# A minibinder against an LptE family protein

The starting design was an 83-residue minibinder, modelled with its strands and loops lying against the strands and a helix of its target, an LptE family protein.

Target sequence: MPIKKTIILFLIAFAFSACRMSYSFTGASIPPQAKTISIDYFPNQASMVVPTLSQTLTETLRDRFTSQTPLQLVQRNGDLNIEGNIISYTTQPVAIQSTEQAAFNRLTISVRVKFTNKYDEKQNFEQTFTRFEDYPFTANLNAIQDNLIQLIVEALVDDIFNKAVVNW

Starting design: SEKYEFTNYYRKESDPDKWKKLDTITVSKEDLDNVEVRVKDKKSSKIVKMRAIIVEGVVLLHSKLFKFNGEKYRLIGVGKRIQ

Predicted structure:
């Protein structure tokens, strides 16, 4: 009977270690002194104005950092800062390789992002992130664009977050 | 119950202009939040779980990134209601 109690204790210890390892993985590049992050509103500076894009991008980015890091969101002068703008929102056709199939359209969104870390300037960057989604050419873009924007924004936020958190 | 037919397409992320067609699948309405799509090559297969969008007569499976045989792929479904 005492061996079973020892095994249960080891399993409980593994559970605690697994939780901490997962948490540590998501914040590996954040310096321990960094407590706050500020994420500026991303204005839409693309030629095409889409009503929800700036808000969706900005809010999704803020939500990602607050849910997956211990950082506190502040309005200005965070220990980390993210700012930038949407620079393009374009569509173009994409052919399917099958001879009998409908073509796709490709919605592409590019954003410029400036990231600053006041405790580790080696992690600073300014770069353009670009993602796209394909959709059937027969679909009305206005009907589905909010869904496409959500998918593209989630991919952009993943890229931005991974660059900022895992800067190797 | 309501049934939907999806024609599914996949591509390598490294070759984004080359979509390939998969066989069609039929899905009941109850399964639209978790549609299972099988992707095969000659040695292995993988189930990719997809979520449907139905907006103003447009029926799609959400574009999904997945990893298979050491490469990144993307899958989309184009659907219609058949029942």
């Amino acid at each position: 009977m005492p061996i079973k109690k020892t095994i249960i204790l080891f399993l409980i210890a593994f559970a605690f270690s697994a939780c901490r390892m997962s948490y540590s993985f998501t914040g590996a590049s954040i310096p321990p002194q960094a407590k706050t992050i500020s994420i500026d509103y991303f204005p839409n500076q693309a030629s095409m104005v889409v009503p929800t894009l700036s808000q969706t991008l900005t809010e999704t980015l803020r939500d990602r950092f607050t849910s997956q890091t211990p950082l506190q969101l502040v309005q200005r002068n965070g220990d980390l800062n993210i700012e930038g703008n949407i620079i393009s929102y374009t569509t173009q056709p994409v052919a399917i390789q099958s001879t009998e199939q409908a073509a796709f359209n490709r919605l592409t969104i590019s954003v410029r992002v400036k990231f600053t870390n006041k405790y580790d300037e080696k992690q600073n960057f300014e770069q353009t992130f670009t993602r796209f989604e394909d959709y059937p050419f027969t679909a009305n873009l206005n009907a589905i664009q909010d869904n496409l924007i959500q998918l593209i924004v989630e991919a952009l936020v993943d890229d931005i977050f991974n660059k900022a958190v895992v800067n190797w | 119950s309501e049934k939907y037919e999806f024609t599914n397409y996949y591509r390598k992320e490294s070759d984004p202009d080359k979509w390939k067609k998969l066989d069609t699948i039929t899905v009941s309405k109850e399964d639209l939040d978790n549609v299972e799509v099988r992707v095969k090559d000659k040695k292995s297969s993988k189930i990719v779980k997809m979520r449907a969008i139905i907006v103003e007569g447009v029926v799609l499976l959400h574009s999904k990134l997945f990893k298979f045989n050491g490469e990144k792929y993307r899958l989309i479904g184009v659907g219609k209601r058949i029942q």

All structures and changes in binding were computed, not measured in the lab.

On one side of the interface, binder Y9, W19 and I76 gathered around target F104, while binder D17 and R11 formed salt bridges with target R106 and D134, respectively. On the other, binder L60 and V78 rested on target P136, and binder I53, E56, V58 and H62 lined the target helix from A143 to L151. Each mutant was made from, and compared with, the best binder so far, called the parent.

## The target's strands and the start of its helix

The mutant carrying R11->G and E56->I had much lower predicted affinity. In the parent, R11 lay against target F132 and paired with D134, while E56 touched target A143. The mutant could not be placed reliably on the target, and neither substitution could be blamed alone.

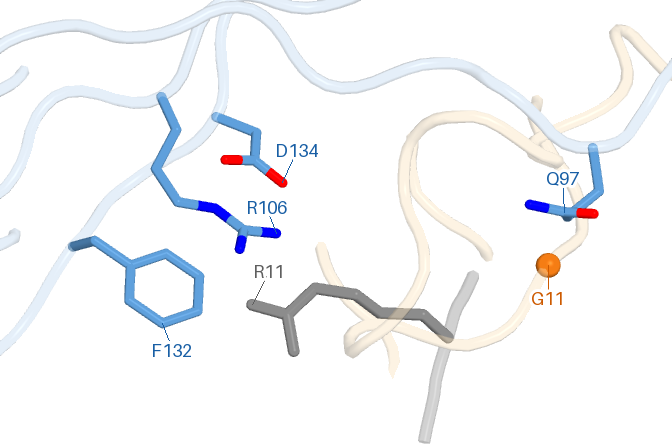
R11->G laid onto the parent's pose, with the old side chain gray, the new residue orange, and target residues including R106, F132 and D134 blue. In every panel, a dashed line is a polar contact in that particular model; the text goes by what most predictions agree on, which may be fewer bonds.

With Y9->R and E56->L, the binder was predicted to bind far more weakly. Y9 had covered target I96 and F104, a nonpolar patch that would probably suit arginine poorly. However, the new binding geometry was uncertain, and the change beside target A143 may also have mattered.

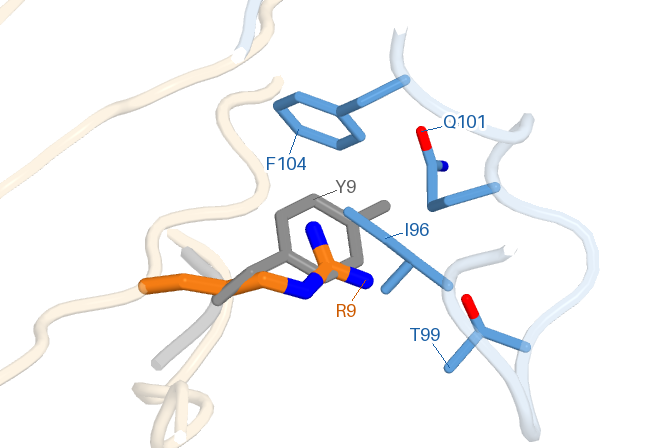
Y9->R beside target I96 and F104.

D17->N left predicted affinity about the same, and the parent was retained. The salt bridge to target R106 became a hydrogen bond, suggesting that a neutral polar partner served this arginine about as well as a charged one.

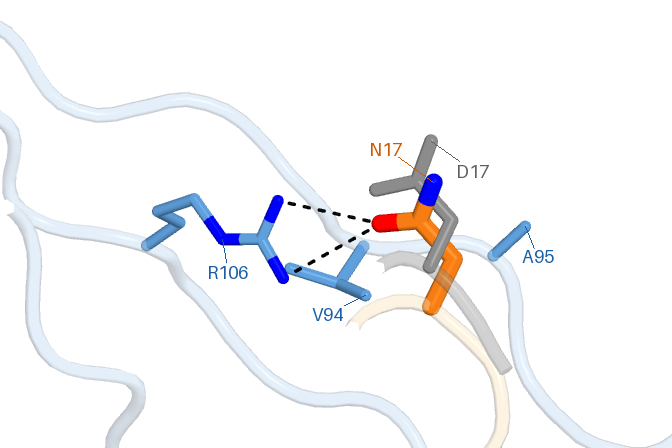
D17->N with target V94, A95 and R106.

## Around target P136 and Q97

L60->F lowered predicted affinity. The leucine had rested on target P136, but no dependable model of the new complex emerged to show what the larger ring did.

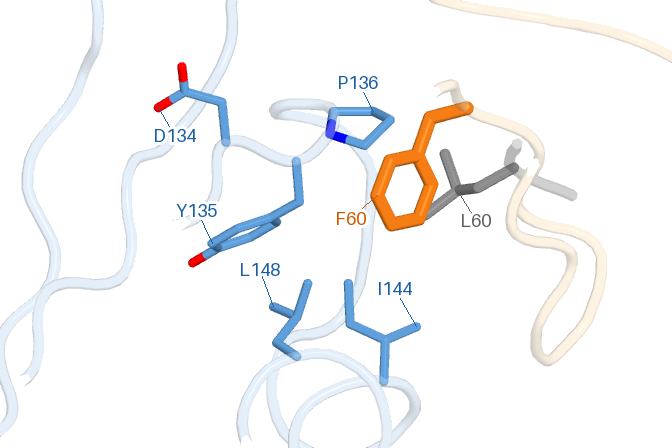
L60->F near target Y135, P136 and I144.

Combining L60->F with K67->I gave higher predicted affinity, and this mutant became the parent. F60 reached target Y135, P136 and I144, a hydrophobic surface suited to an aromatic ring. Binder I76 gained contact with target D134, while the salt bridges from binder R11 and R74 to target D134 and E133 disappeared. Since L60->F alone had fared worse, K67->I evidently mattered, but the contacts did not explain how: neither residue at position 67 touched the target consistently.

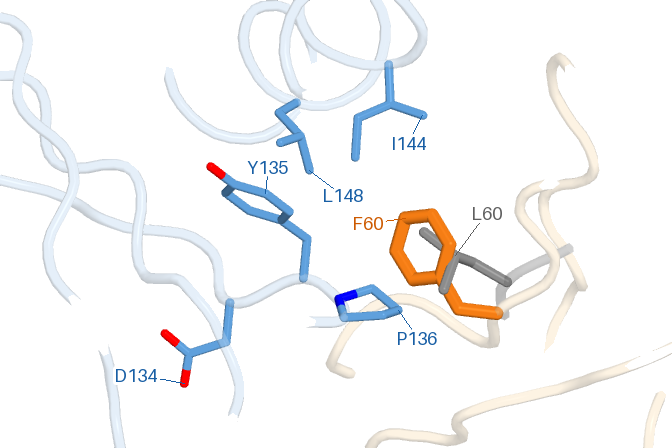
L60->F in the double mutant, among target Y135, P136, I144 and L148.

K18->H together with K20->L made predicted binding much weaker. Position 18 lost a glancing contact with target Q97, while L20 lay against Q97 as the lysine had. These small differences did not account for so large a drop.

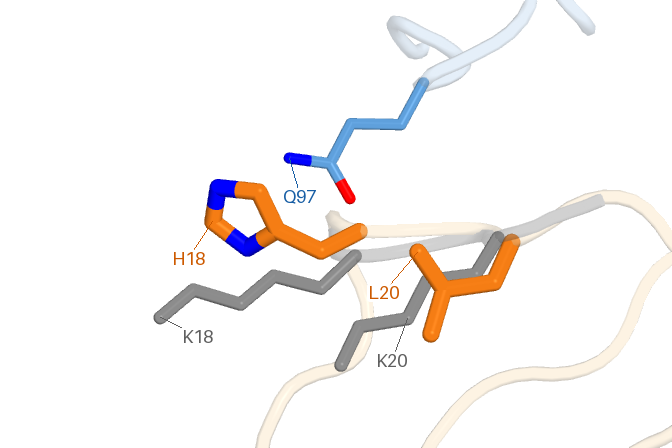
K18->H and K20->L around target Q97.

## The target's helix and the neighbouring nonpolar patch

Predicted affinity was far lower after I53->S. The isoleucine had leaned on target N147, whereas serine made no lasting contact. Binder E56 and V58 also lost target A143 and I144, respectively, although V58 gained T138 and the R11 and R74 salt bridges returned. Packing along the helix thus seemed to matter more than those charge pairs.

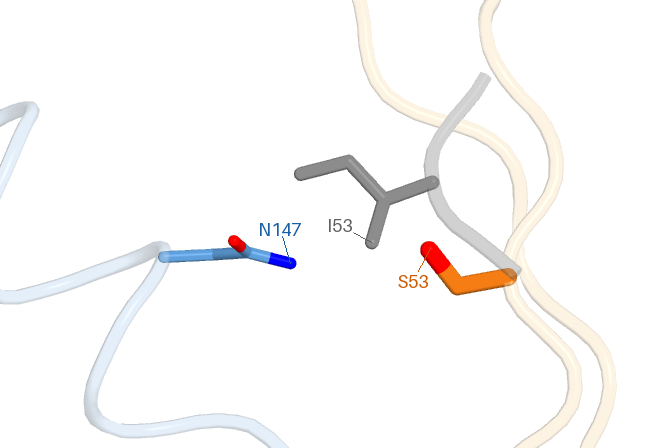
I53->S opposite target N147.

The V78->W mutant was predicted to bind more weakly. Tryptophan kept the valine's contacts with target F104 and P136, but binder I53, V55 and V58 lost theirs with target N147, A143 and A139. The bulky ring may have propped the binder away from the helix.

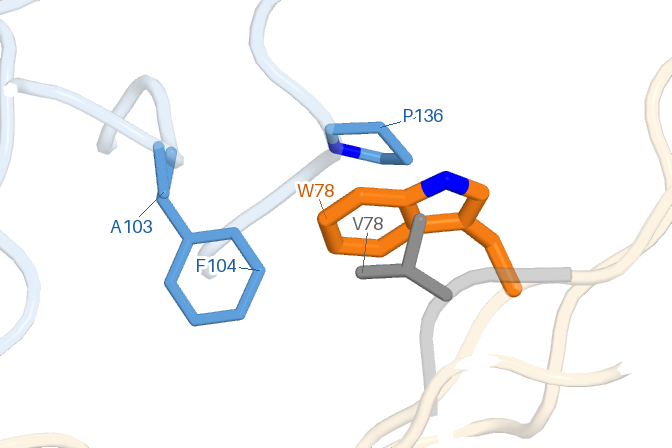
V78->W with target A103, F104 and P136.

H62->P raised predicted affinity and was carried forward. The histidine had sat against target L151, which proline only grazed, so added contact was not the explanation. Proline restricts the backbone and may have steadied this binder loop.

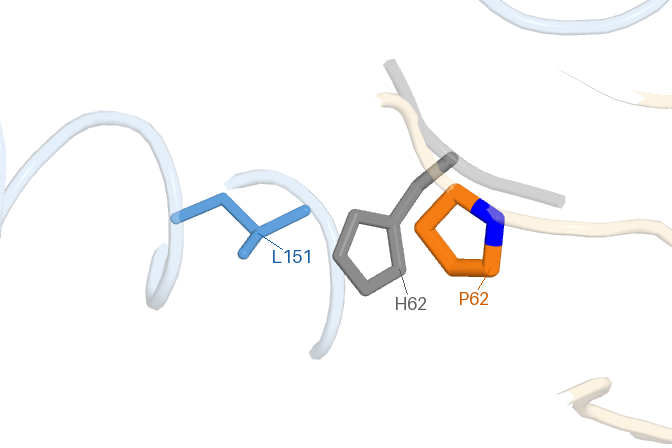
H62->P next to target L151.

## Target F104, the F132 strand and N147

W19->R gave much lower predicted affinity. This loop tryptophan had covered target F104 and hydrogen-bonded to D134. Arginine still touched F104 and formed a salt bridge with D134, but it brought positive charge near target R106, and binder P16 lost contact with target F132. Repulsion and the loss of the broad ring probably outweighed the new pairing.

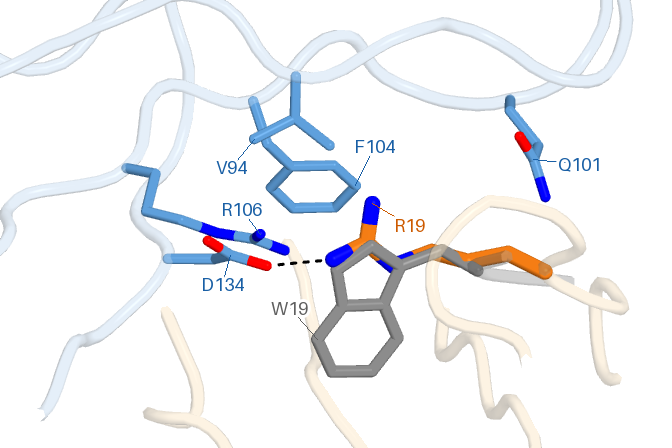
W19->R among target F104, R106 and D134.

For R11->W, predicted binding was far weaker. The parent's arginine lay on target F132, close to the like charge of R106, so removing its charge might have looked helpful. The tryptophan mutant had no reliable placement, however, leaving the cause unclear.

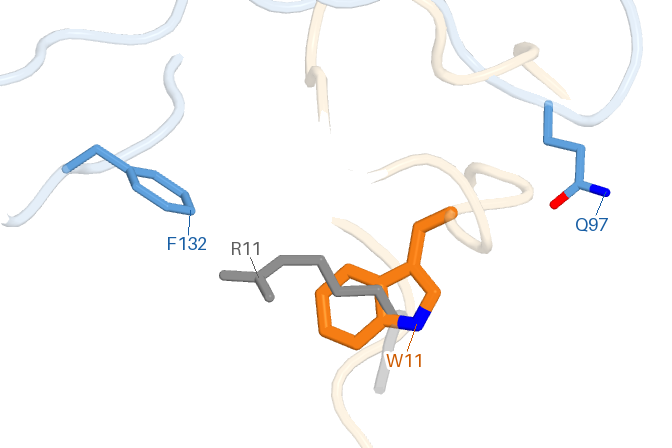
R11->W laid onto the parent's pose, with target Q97 and F132.

The pair E56->Y and S63->F lowered predicted affinity sharply. E56 had touched target A143, and S63 had made a hydrogen bond to target E133 that a phenylalanine side chain cannot form. Either ring might have crowded the interface, but the modelled complex was too uncertain to tell.

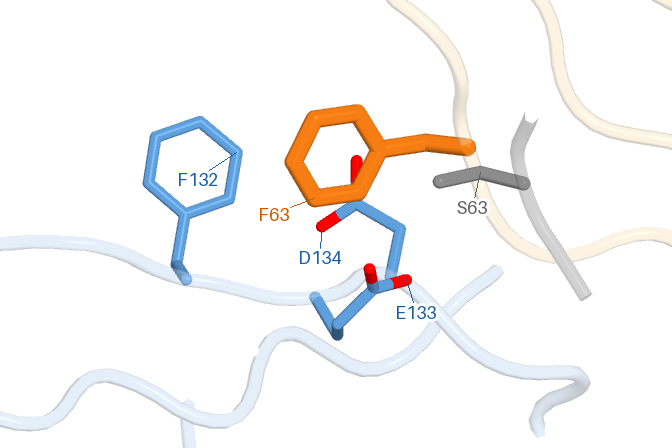
S63->F beside target F132, E133 and D134.

With I53->Y, the binder was predicted to bind much more weakly. Tyrosine failed to keep the contact with target N147, and binder V78 parted from target F104. Together with the serine result, this suggested that the strand position needed a medium-sized aliphatic side chain.

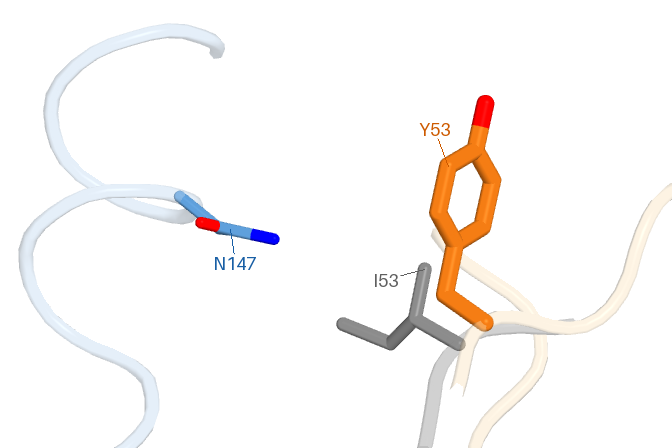
I53->Y opposite target N147.

The mutant combining D17->W and W19->N had far lower predicted affinity. W17 traded the salt bridge to target R106 for contact with V94 and A95, while N19 touched target I96 instead of F104 and D134. Binder P16 also lost target F132. Polar contacts gained by binder R11 and S63 apparently did not compensate, and the two substitutions' effects could not be separated.

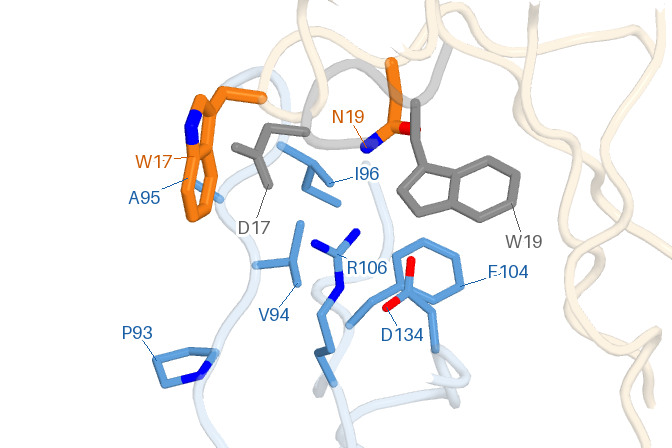
D17->W and W19->N with target V94, A95, I96, F104, R106 and D134.

V78->E weakened predicted binding greatly. Glutamate stayed against target P136 but lost F104, and burying a carboxylate on this nonpolar patch was probably costly. Given the tryptophan result, a compact hydrophobic residue appeared to fit best.

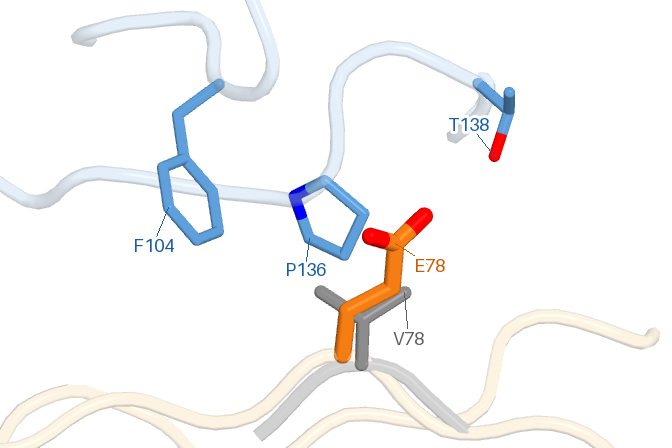
V78->E near target F104, P136 and T138.

## The binder's loops

E13->D was predicted to bind more tightly, and the mutant became the parent. Glutamate had only brushed target R131, and the shorter aspartate made no regular contact. The contacts did not explain the gain, though aspartate may have suited the loop's shape.

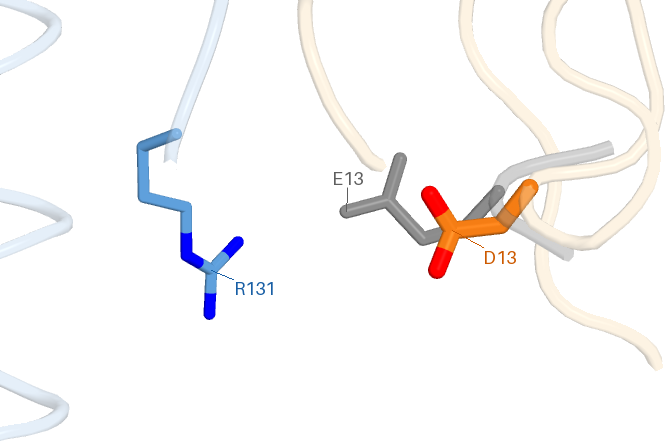
E13->D with target R131.

Predicted affinity was essentially unchanged by E56->Q, which was not kept. Glutamine lay against target A143 just as glutamate had, suggesting that the negative charge contributed little there.

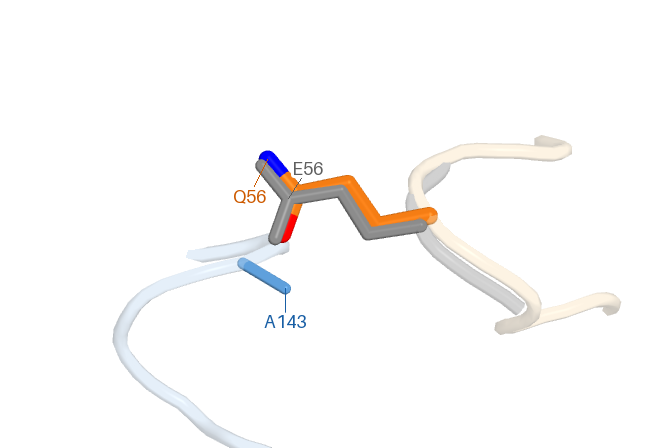
E56->Q beside target A143.

P16->W resulted in lower predicted affinity. Both the backbone hydrogen bond to target R106 and the contact with F132 survived, so the contacts offered no explanation. The loop may have depended on proline's rigidity.

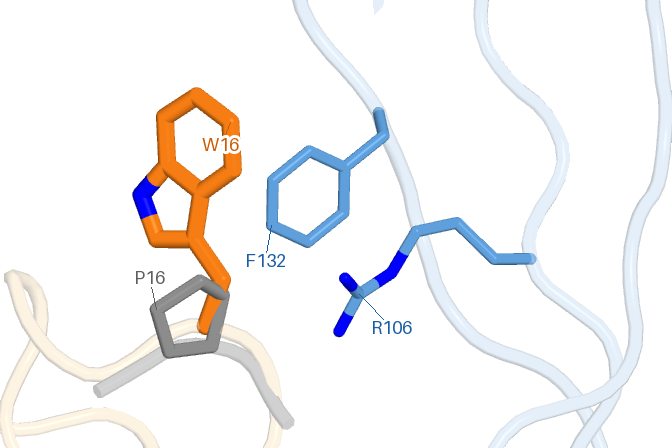
P16->W with target R106 and F132.

## The whole interface

The best design carried E13->D, L60->F, H62->P and K67->I. Its interface was modelled with confidence, and its predicted affinity was far higher than that of the starting design.

Final design: SEKYEFTNYYRKDSDPDKWKKLDTITVSKEDLDNVEVRVKDKKSSKIVKMRAIIVEGVVFLPSKLFIFNGEKYRLIGVGKRIQ

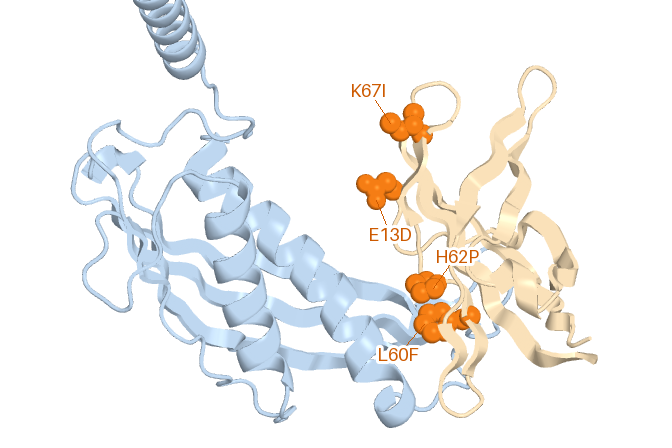
The final complex, with the target pale blue, the binder pale orange, and side chains that differ from the start as orange spheres.

The predictions favored a binder that covered the target's nonpolar surface with closely fitting side chains. Aromatic Y9 and W19 and aliphatic I76 surrounded target F104, compact V78 spanned target F104 and P136, and branched I53 and V58 met the helix. F60 extended the packing from target Y135 to L148, but was favored only in company with I67. In the binder's loops, the predictions preferred proline at positions 16 and 62 and aspartate at 13.

The favored design also kept R11 against target F132, S63 hydrogen-bonded to target E133, and a polar partner for target R106 at position 17. An acid or its amide served about equally at 17 and at 56, and extra salt bridges did not guarantee higher predicted affinity. The predictions argued against bulk or negative charge at binder position 78, serine or tyrosine at 53, tryptophan at 11 or 16, and a positive charge in place of the ring at 19.